Interviewer: A phenylalanine on a strand of our target, a bacterial ribonuclease H, lies beneath two helices of a 72-residue minibinder.

The target: MQEKIIVFTDGGSRGNPGPAGIGVYITDGSGQEIYREHKFLGIKTNNESEYLALNLALNYLKKELKKPTALVFKLDSKLVVEQMNKNWQIKEDRLRALAEKNWKLLSSLPHSTCEIKHIPRAENKVADMLANQAMDVAQI

The starting binder: QSEEMRMMYRIFRRLLERVRRRLAERGGEDAGELERIARQLEEMFRRAYEAGDEEAANEIASSLADLLLELQ

Here is the predicted structure of the unmutated complex.
Amino acid sequence: MQEKIIVFTDGGSRGNPGPAGIGVYITDGSGQEIYREHKFLGIKTNNESEYLALNLALNYLKKELKKPTALVFKLDSKLVVEQMNKNWQIKEDRLRALAEKNWKLLSSLPHSTCEIKHIPRAENKVADMLANQAMDVAQI
Amino acid sequence: QSEEMRMMYRIFRRLLERVRRRLAERGGEDAGELERIARQLEEMFRRAYEAGDEEAANEIASSLADLLLELQ
Repeated sequence: MQEKIIVFTDGGSRGNPGPAGIGVYITDGSGQEIYREHKFLGIKTNNESEYLALNLALNYLKKELKKPTALVFKLDSKLVVEQMNKNWQIKEDRLRALAEKNWKLLSSLPHSTCEIKHIPRAENKVADMLANQAMDVAQI
Repeated sequence: QSEEMRMMYRIFRRLLERVRRRLAERGGEDAGELERIARQLEEMFRRAYEAGDEEAANEIASSLADLLLELQ
């Protein structure tokens, strides 16, 4: 049984704020795909979208995770990574509310360990593609 | 209305046009129910727009986008 899950998320908008989309891509420790999802968000900022992509992933895990699992979250947003790890203050009320929702969800998961890591965008290509697919549904 | 709300209005109208086109092509068994849902989303969006309720407008547009994806 795989006891490690790797979660890739990406959020973006076309304009800041602008039409926004998010992508979630989840694999086991060997890199085999478990889940993918994308969603159009309406008009959001880039940072809101990044937080909401993590929220989508956490809601999925809340429903599906049944046993203690090592979780590694990989995001290409340094701001969200540092704020979620409580290394940076969150001064924006909207972002703080999103972080608080995500902290509650994360604390409710059956995990043995949890890491939230910043990665280069080139290493986040599937989640990036999914976020772009979501934004494409709203092309004007 | 804010610039964001005006942009969302344009996107919502575009999404709604696409949904209605797909429903017209679909016809048949559940098209009437889905058309009723689309009309409800349109009315909810109008209310959110008039109220300046950005969060509600975004949620409603997201729901309409989900409907469009199911119709493809």

How do they meet?

Designer: Binder helices 1 and 3 cover the target's strand from Lys39 to Lys44, including that Phe40, and reach its Pro19 and the helix bearing Val137. Every structure and outcome here is computed, by predicting the complex and assessing its interface, rather than measured. Each mutant is built on and compared with the incumbent, the best binder so far.

Interviewer: Binder Asn58, on helix 3, rests against target Gly42 and Ile43 and hydrogen-bonds to the Ile43 backbone. Weaker or stronger with Asn58Ala?

Designer: Far weaker, by prediction, with no reliable docking. Alanine cannot make that side-chain hydrogen bond, which probably anchors the helix.

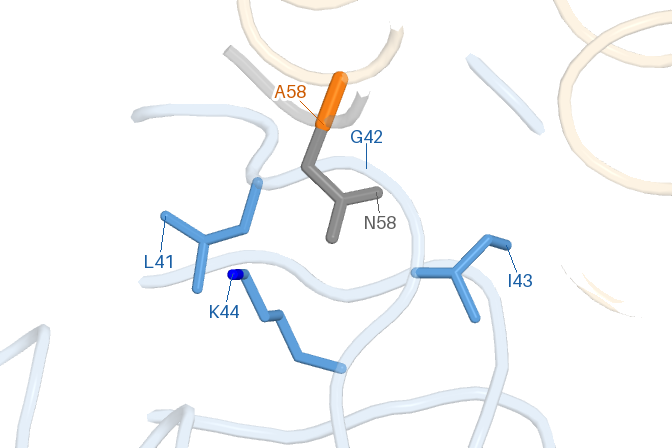
Asn58Ala, with the old side chain gray, the new one orange, and target Leu41 through Lys44 blue. The close-ups each come from a single predicted structure, whose polar contacts are dashed; the text follows the consensus of the predictions, so the two can differ.

Interviewer: Binder Glu54, also on helix 3, has no stable target contact. Your call on Glu54Lys: keep, cut, or indifferent?

Designer: Indifferent; predicted binding is flat, so the incumbent stays. Lysine finds no partner either, which may explain it, although binder Ile11 loses touch with target Ala138.

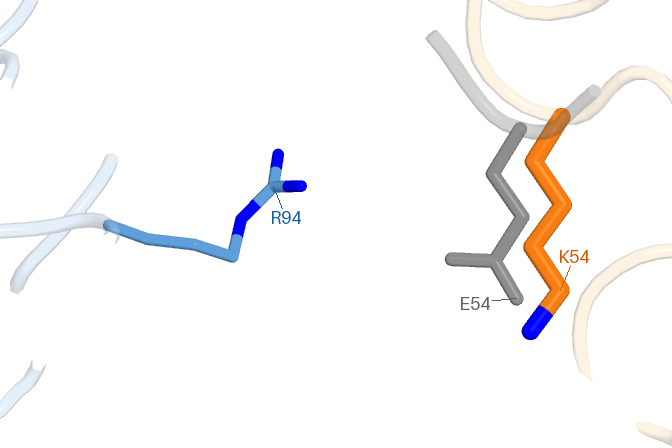
Glu54Lys with target Arg94.

Interviewer: Binder Ala24 is off the interface, Asp66 forms a salt bridge with target Lys39, and Leu69 touches target Val137. Could Ala24Glu/Asp66Ser/Leu69Val weaken the interaction?

Designer: Unlikely; it should strengthen it greatly, and this becomes the incumbent. Val69 still meets target Val137, while Glu24 and Ser66 make no lasting contact. The contacts don't explain the gain, and no single edit can take credit.

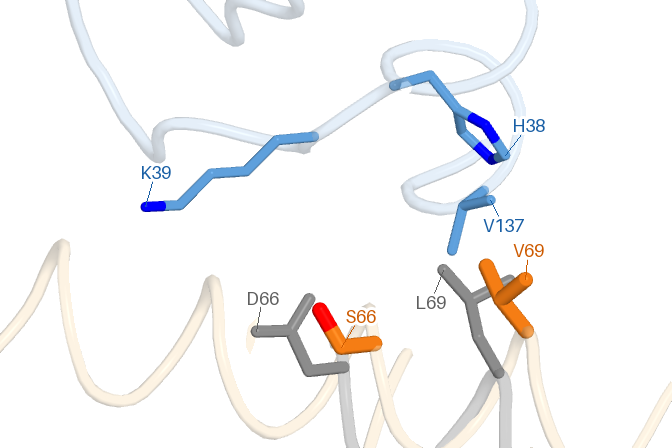
Leu69Val and Asp66Ser with target His38, Lys39 and Val137.

Interviewer: Binder Glu70, near the end of helix 3, has no target partner. Is Glu70Arg bad news for binding?

Designer: No, it's predicted to be good news, and it carries forward. Arginine has no partner either, so any explanation, such as a better overall charge balance, is tentative.

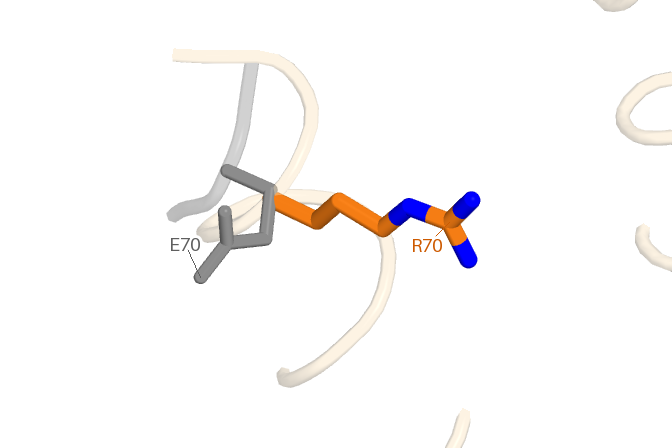
Glu70Arg, with no target residue near enough to draw.

Interviewer: Binder Met7 lies against target Pro19 and Ile43, Arg14 grazes the target's last three residues, and Ala65 sits on target Phe40. Weaker or stronger with Met7Gln/Arg14Phe/Ala65Met?

Designer: Far weaker in the prediction, which yields no trustworthy complex. Glutamine may suit the hydrophobic patch poorly, or methionine may crowd target Phe40, but these edits can't be separated.

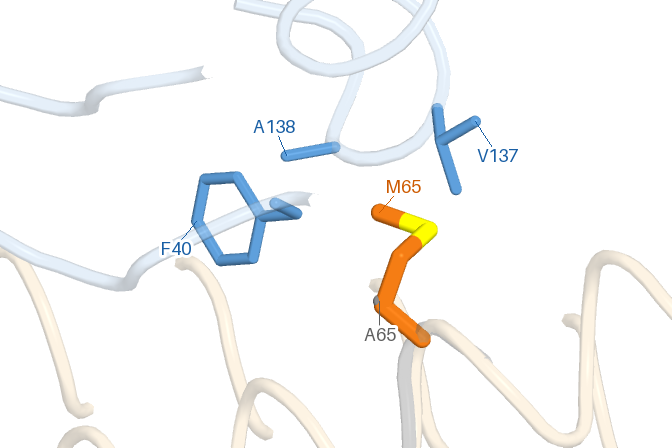
Ala65Met, laid onto the earlier design's pose, with target Phe40, Val137 and Ala138.

Interviewer: Binder Ser62, on helix 3, hydrogen-bonds to the backbone of target Phe40. Keep, cut, or indifferent on Ser62Val?

Designer: Cut; modelled binding worsens. Valine touches target Phe40 and Leu41, but the hydrogen bond goes, and the binder loses contacts with target Pro19, Gly42 and Val137. This stretch of backbone seems to prefer a small polar partner.

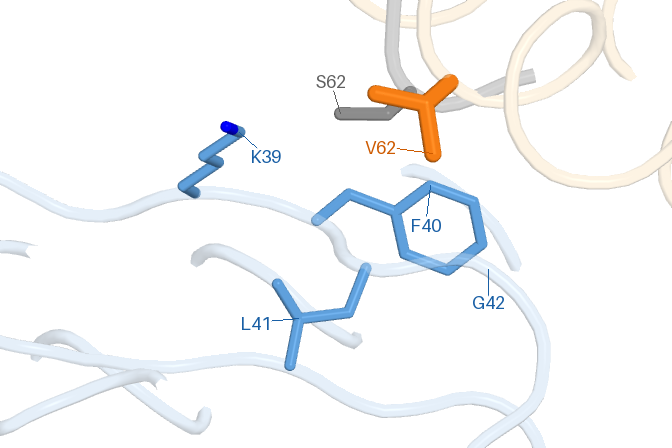
Ser62Val with target Lys39 through Gly42.

Interviewer: Next door, binder Ala61 only brushes target Phe40. Could Ala61Lys weaken the interaction?

Designer: Yes, it is expected to weaken it severely, leaving no dependable placement. There is probably no room for a long, charged side chain so near the strand.

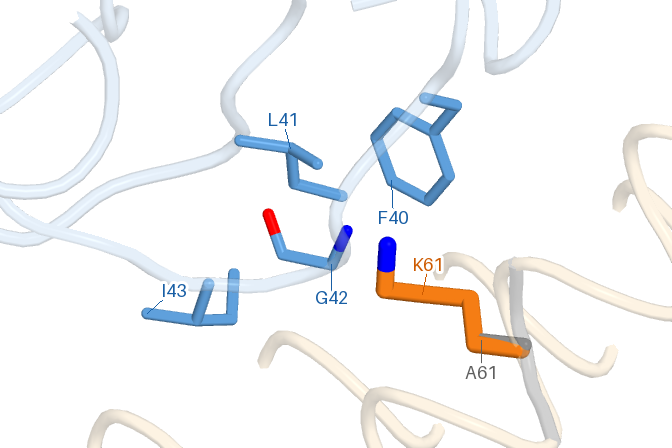
Ala61Lys, laid onto the earlier design's pose, with target Phe40 through Ile43.

Interviewer: On binder helix 1, Arg14 skims the target's tail, while Arg18 touches target Gln139 and hydrogen-bonds to the backbone of target Val137. Is Arg14Met/Arg18Thr bad news?

Designer: Yes, predicted binding falls. Met14 only grazes target Ile140, and Thr18 holds nothing. Threonine is probably too short to replace arginine's hydrogen bond, though either edit could contribute.

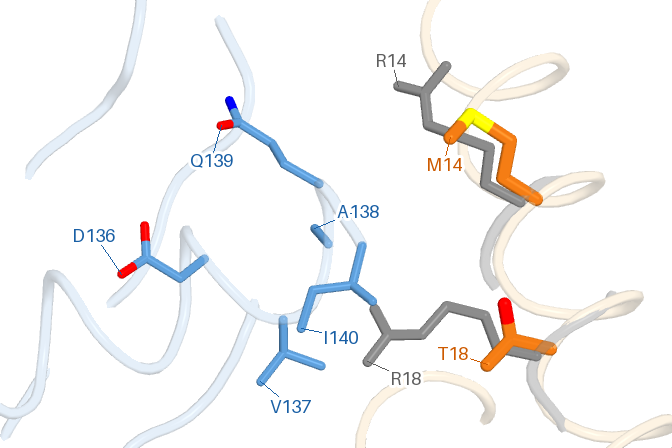
Arg14Met/Arg18Thr with target Asp136 through Ile140.

Interviewer: On the same helix, Glu4 touches target Pro17 and Ile43, and Ile11 touches target Pro19, Phe40 and Ile140. Weaker or stronger with Glu4Arg/Ile11Val?

Designer: Stronger, as computed, making a new incumbent. Arg4 keeps the old contacts, forms a salt bridge with target Glu48, and lies against target Arg94 despite their like charges. Binder Glu54 now pairs with that Arg94. Val11 touches only target Phe40, and binder Met7 leaves target Pro19. The new salt bridges may help, but this mutant can't apportion credit.

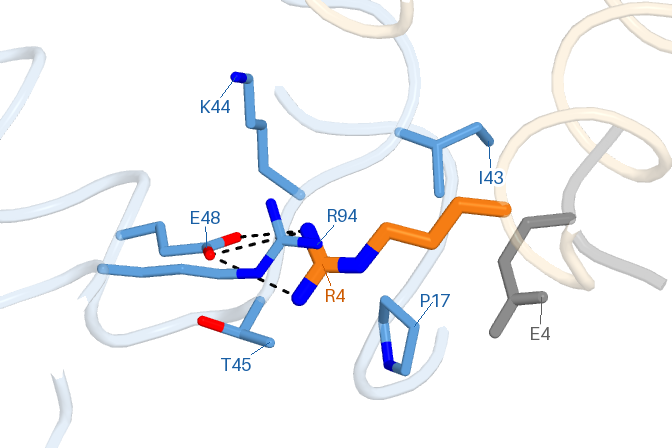
Glu4Arg with target Pro17, Ile43, Glu48 and Arg94.

Interviewer: Binder Met8 covers target Gly42 and Ile43, while binder Asn58 touches that glycine and bonds to the isoleucine's backbone. Your call on Met8Phe/Asn58Asp?

Designer: Cut; predicted binding worsens sharply, with no convincing arrangement. Aspartate lacks asparagine's hydrogen-bond donor, and a rigid ring may fit poorly against the strand. Either could be responsible.

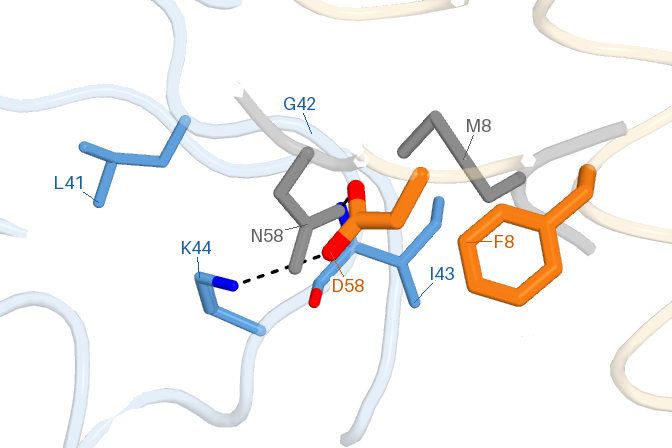
Met8Phe/Asn58Asp with target Leu41 through Lys44.

Interviewer: Could Met8Leu alone, over the same target Gly42 and Ile43, weaken the interaction?

Designer: Unlikely; it is predicted to strengthen it, and joins the incumbent. Leucine touches the same two residues, perhaps fitting more snugly or giving up less flexibility than methionine.

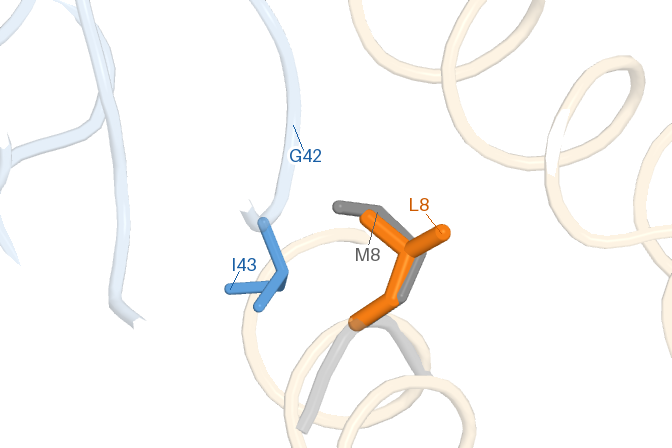
Met8Leu with target Gly42 and Ile43.

Interviewer: Binder Leu15 lightly touches target Phe40, Val137 and Ala138, Arg18 bonds to the backbone of target Val137 and Gln139, and Glu54 pairs with target Arg94. Is Leu15Met/Arg18Lys/Glu54Thr bad news?

Designer: Neither good nor bad, by prediction, so the incumbent stands. Met15 settles against target Phe40 and Ala138, and Lys18 against target Ile140. The backbone bonds go, and neither Thr54 nor binder Arg4 holds target Arg94. Extra packing may offset those losses.

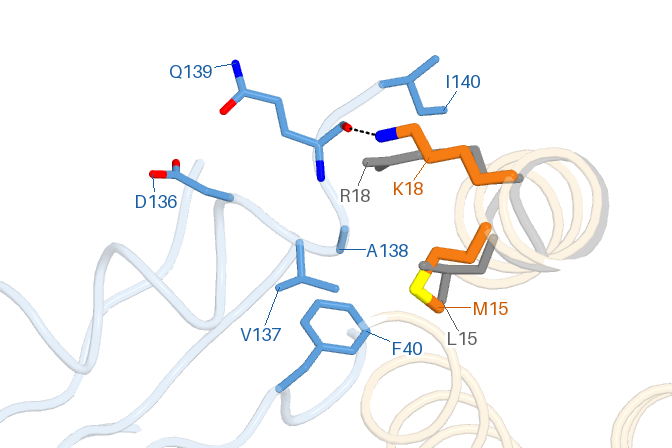
Arg18Lys and Leu15Met with target Phe40 and Asp136 through Ile140.

Interviewer: Binder Leu15 has those light contacts, binder Gln40 on helix 2 has none, and Asn58 bonds to target Ile43. Weaker or stronger with Leu15Met/Gln40Arg/Asn58Glu?

Designer: Weaker, as modelled. Met15 again meets target Phe40 and Ala138, Arg40 stays free, and Glu58 trades the backbone bond for a salt bridge with target Lys44. Binder Arg4 leaves target Pro17 and bonds to the Ile43 backbone, while binder Glu54 loses its bridge. Losing Asn58 is the likeliest cause, given the alanine result.

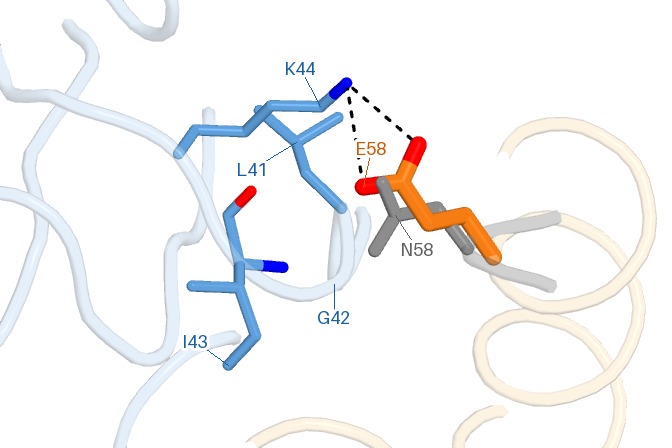
Asn58Glu with target Leu41 through Lys44.

Interviewer: Glu54Asp shortens the binder side chain paired with target Arg94. Keep, cut, or indifferent?

Designer: Cut; computed binding worsens. Asp54 makes no bridge, and binder Arg4 loses target Pro17, Glu48 and Arg94, ending up near the target's positive Lys44. New bonds from binder Arg4 and Asn58 to the target backbone don't compensate. Since the threonine mutant loses the Arg94 bridge at no net cost, the wider rearrangement may matter more.

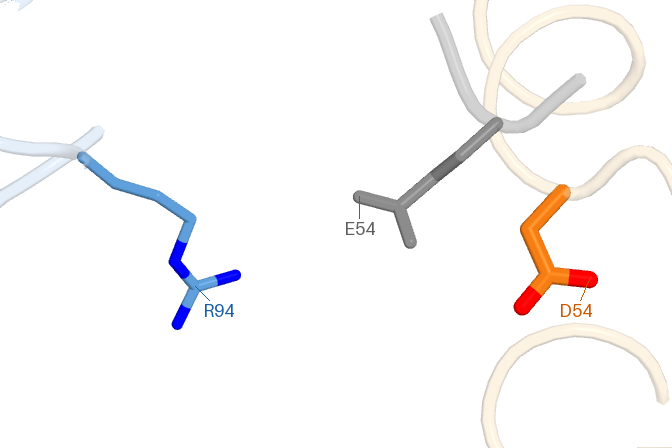
Glu54Asp with target Arg94.

Interviewer: Binder Val11 rests on target Phe40. Could restoring isoleucine, Val11Ile, weaken the interaction?

Designer: Yes, the prediction is that it does, although isoleucine reaches target Pro19 and Ile43 as well as Phe40. So valine itself helps in this setting. The contacts don't say why; perhaps less bulk lets the helix sit better.

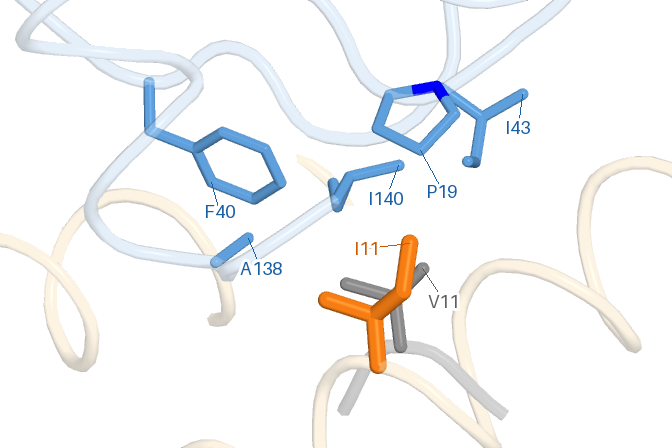
Val11Ile with target Pro19, Phe40 and Ile43.

Interviewer: Binder Arg4 pairs with target Glu48 and touches its Pro17, Ile43 and Arg94. Binder Leu15 skims the patch around target Phe40, and binder Glu59 pairs with target Lys39. Is Arg4Glu/Leu15Glu/Glu59Asn bad news?

Designer: Yes, very bad for predicted binding; no credible complex emerges. Removing salt-bridge partners and placing a charge beside a hydrophobic patch could both contribute.

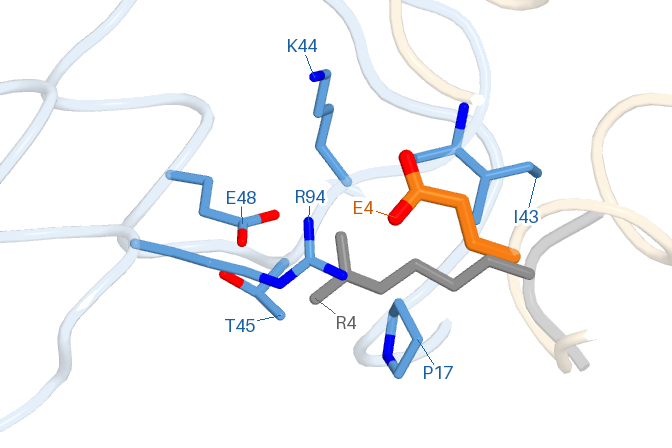
Arg4Glu, laid onto the earlier design's pose, with target Pro17, Ile43, Glu48 and Arg94.

Interviewer: Which design comes out best?

Designer: The incumbent carrying Glu4Arg/Met8Leu/Ile11Val/Ala24Glu/Asp66Ser/Leu69Val/Glu70Arg. It is predicted to bind far better than the start, with a confidently modelled interface.

Its sequence: QSERMRMLYRVFRRLLERVRRRLEERGGEDAGELERIARQLEEMFRRAYEAGDEEAANEIASSLASLLVRLQ

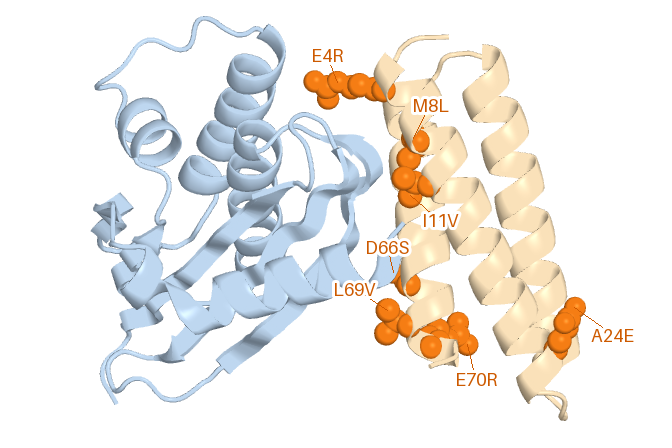
The whole final complex, with the target pale blue, the binder pale orange, and side chains that differ from the start as orange spheres.

Interviewer: What does this target want from a binder?

Designer: The predictions favor hydrogen bonds to its backbone: binder Asn58 to target Ile43, Ser62 to target Phe40, and, less certainly, Arg18 to the target's tail. They favor modest hydrophobic side chains alongside, with binder Met7 and Leu8 on target Ile43, Val11 and Ala65 on target Phe40, and Leu68 and Val69 on target Val137. At the rim, binder Arg4, Glu54 and Glu59 pair with target Glu48, Arg94 and Lys39, respectively.

On the binder, they disfavor replacing Asn58, putting valine at 62 or lysine at 61, enlarging Val11 to isoleucine, and shortening Glu54 to aspartate. Around the target's strand, fit and backbone hydrogen bonds appear to matter more than added contacts.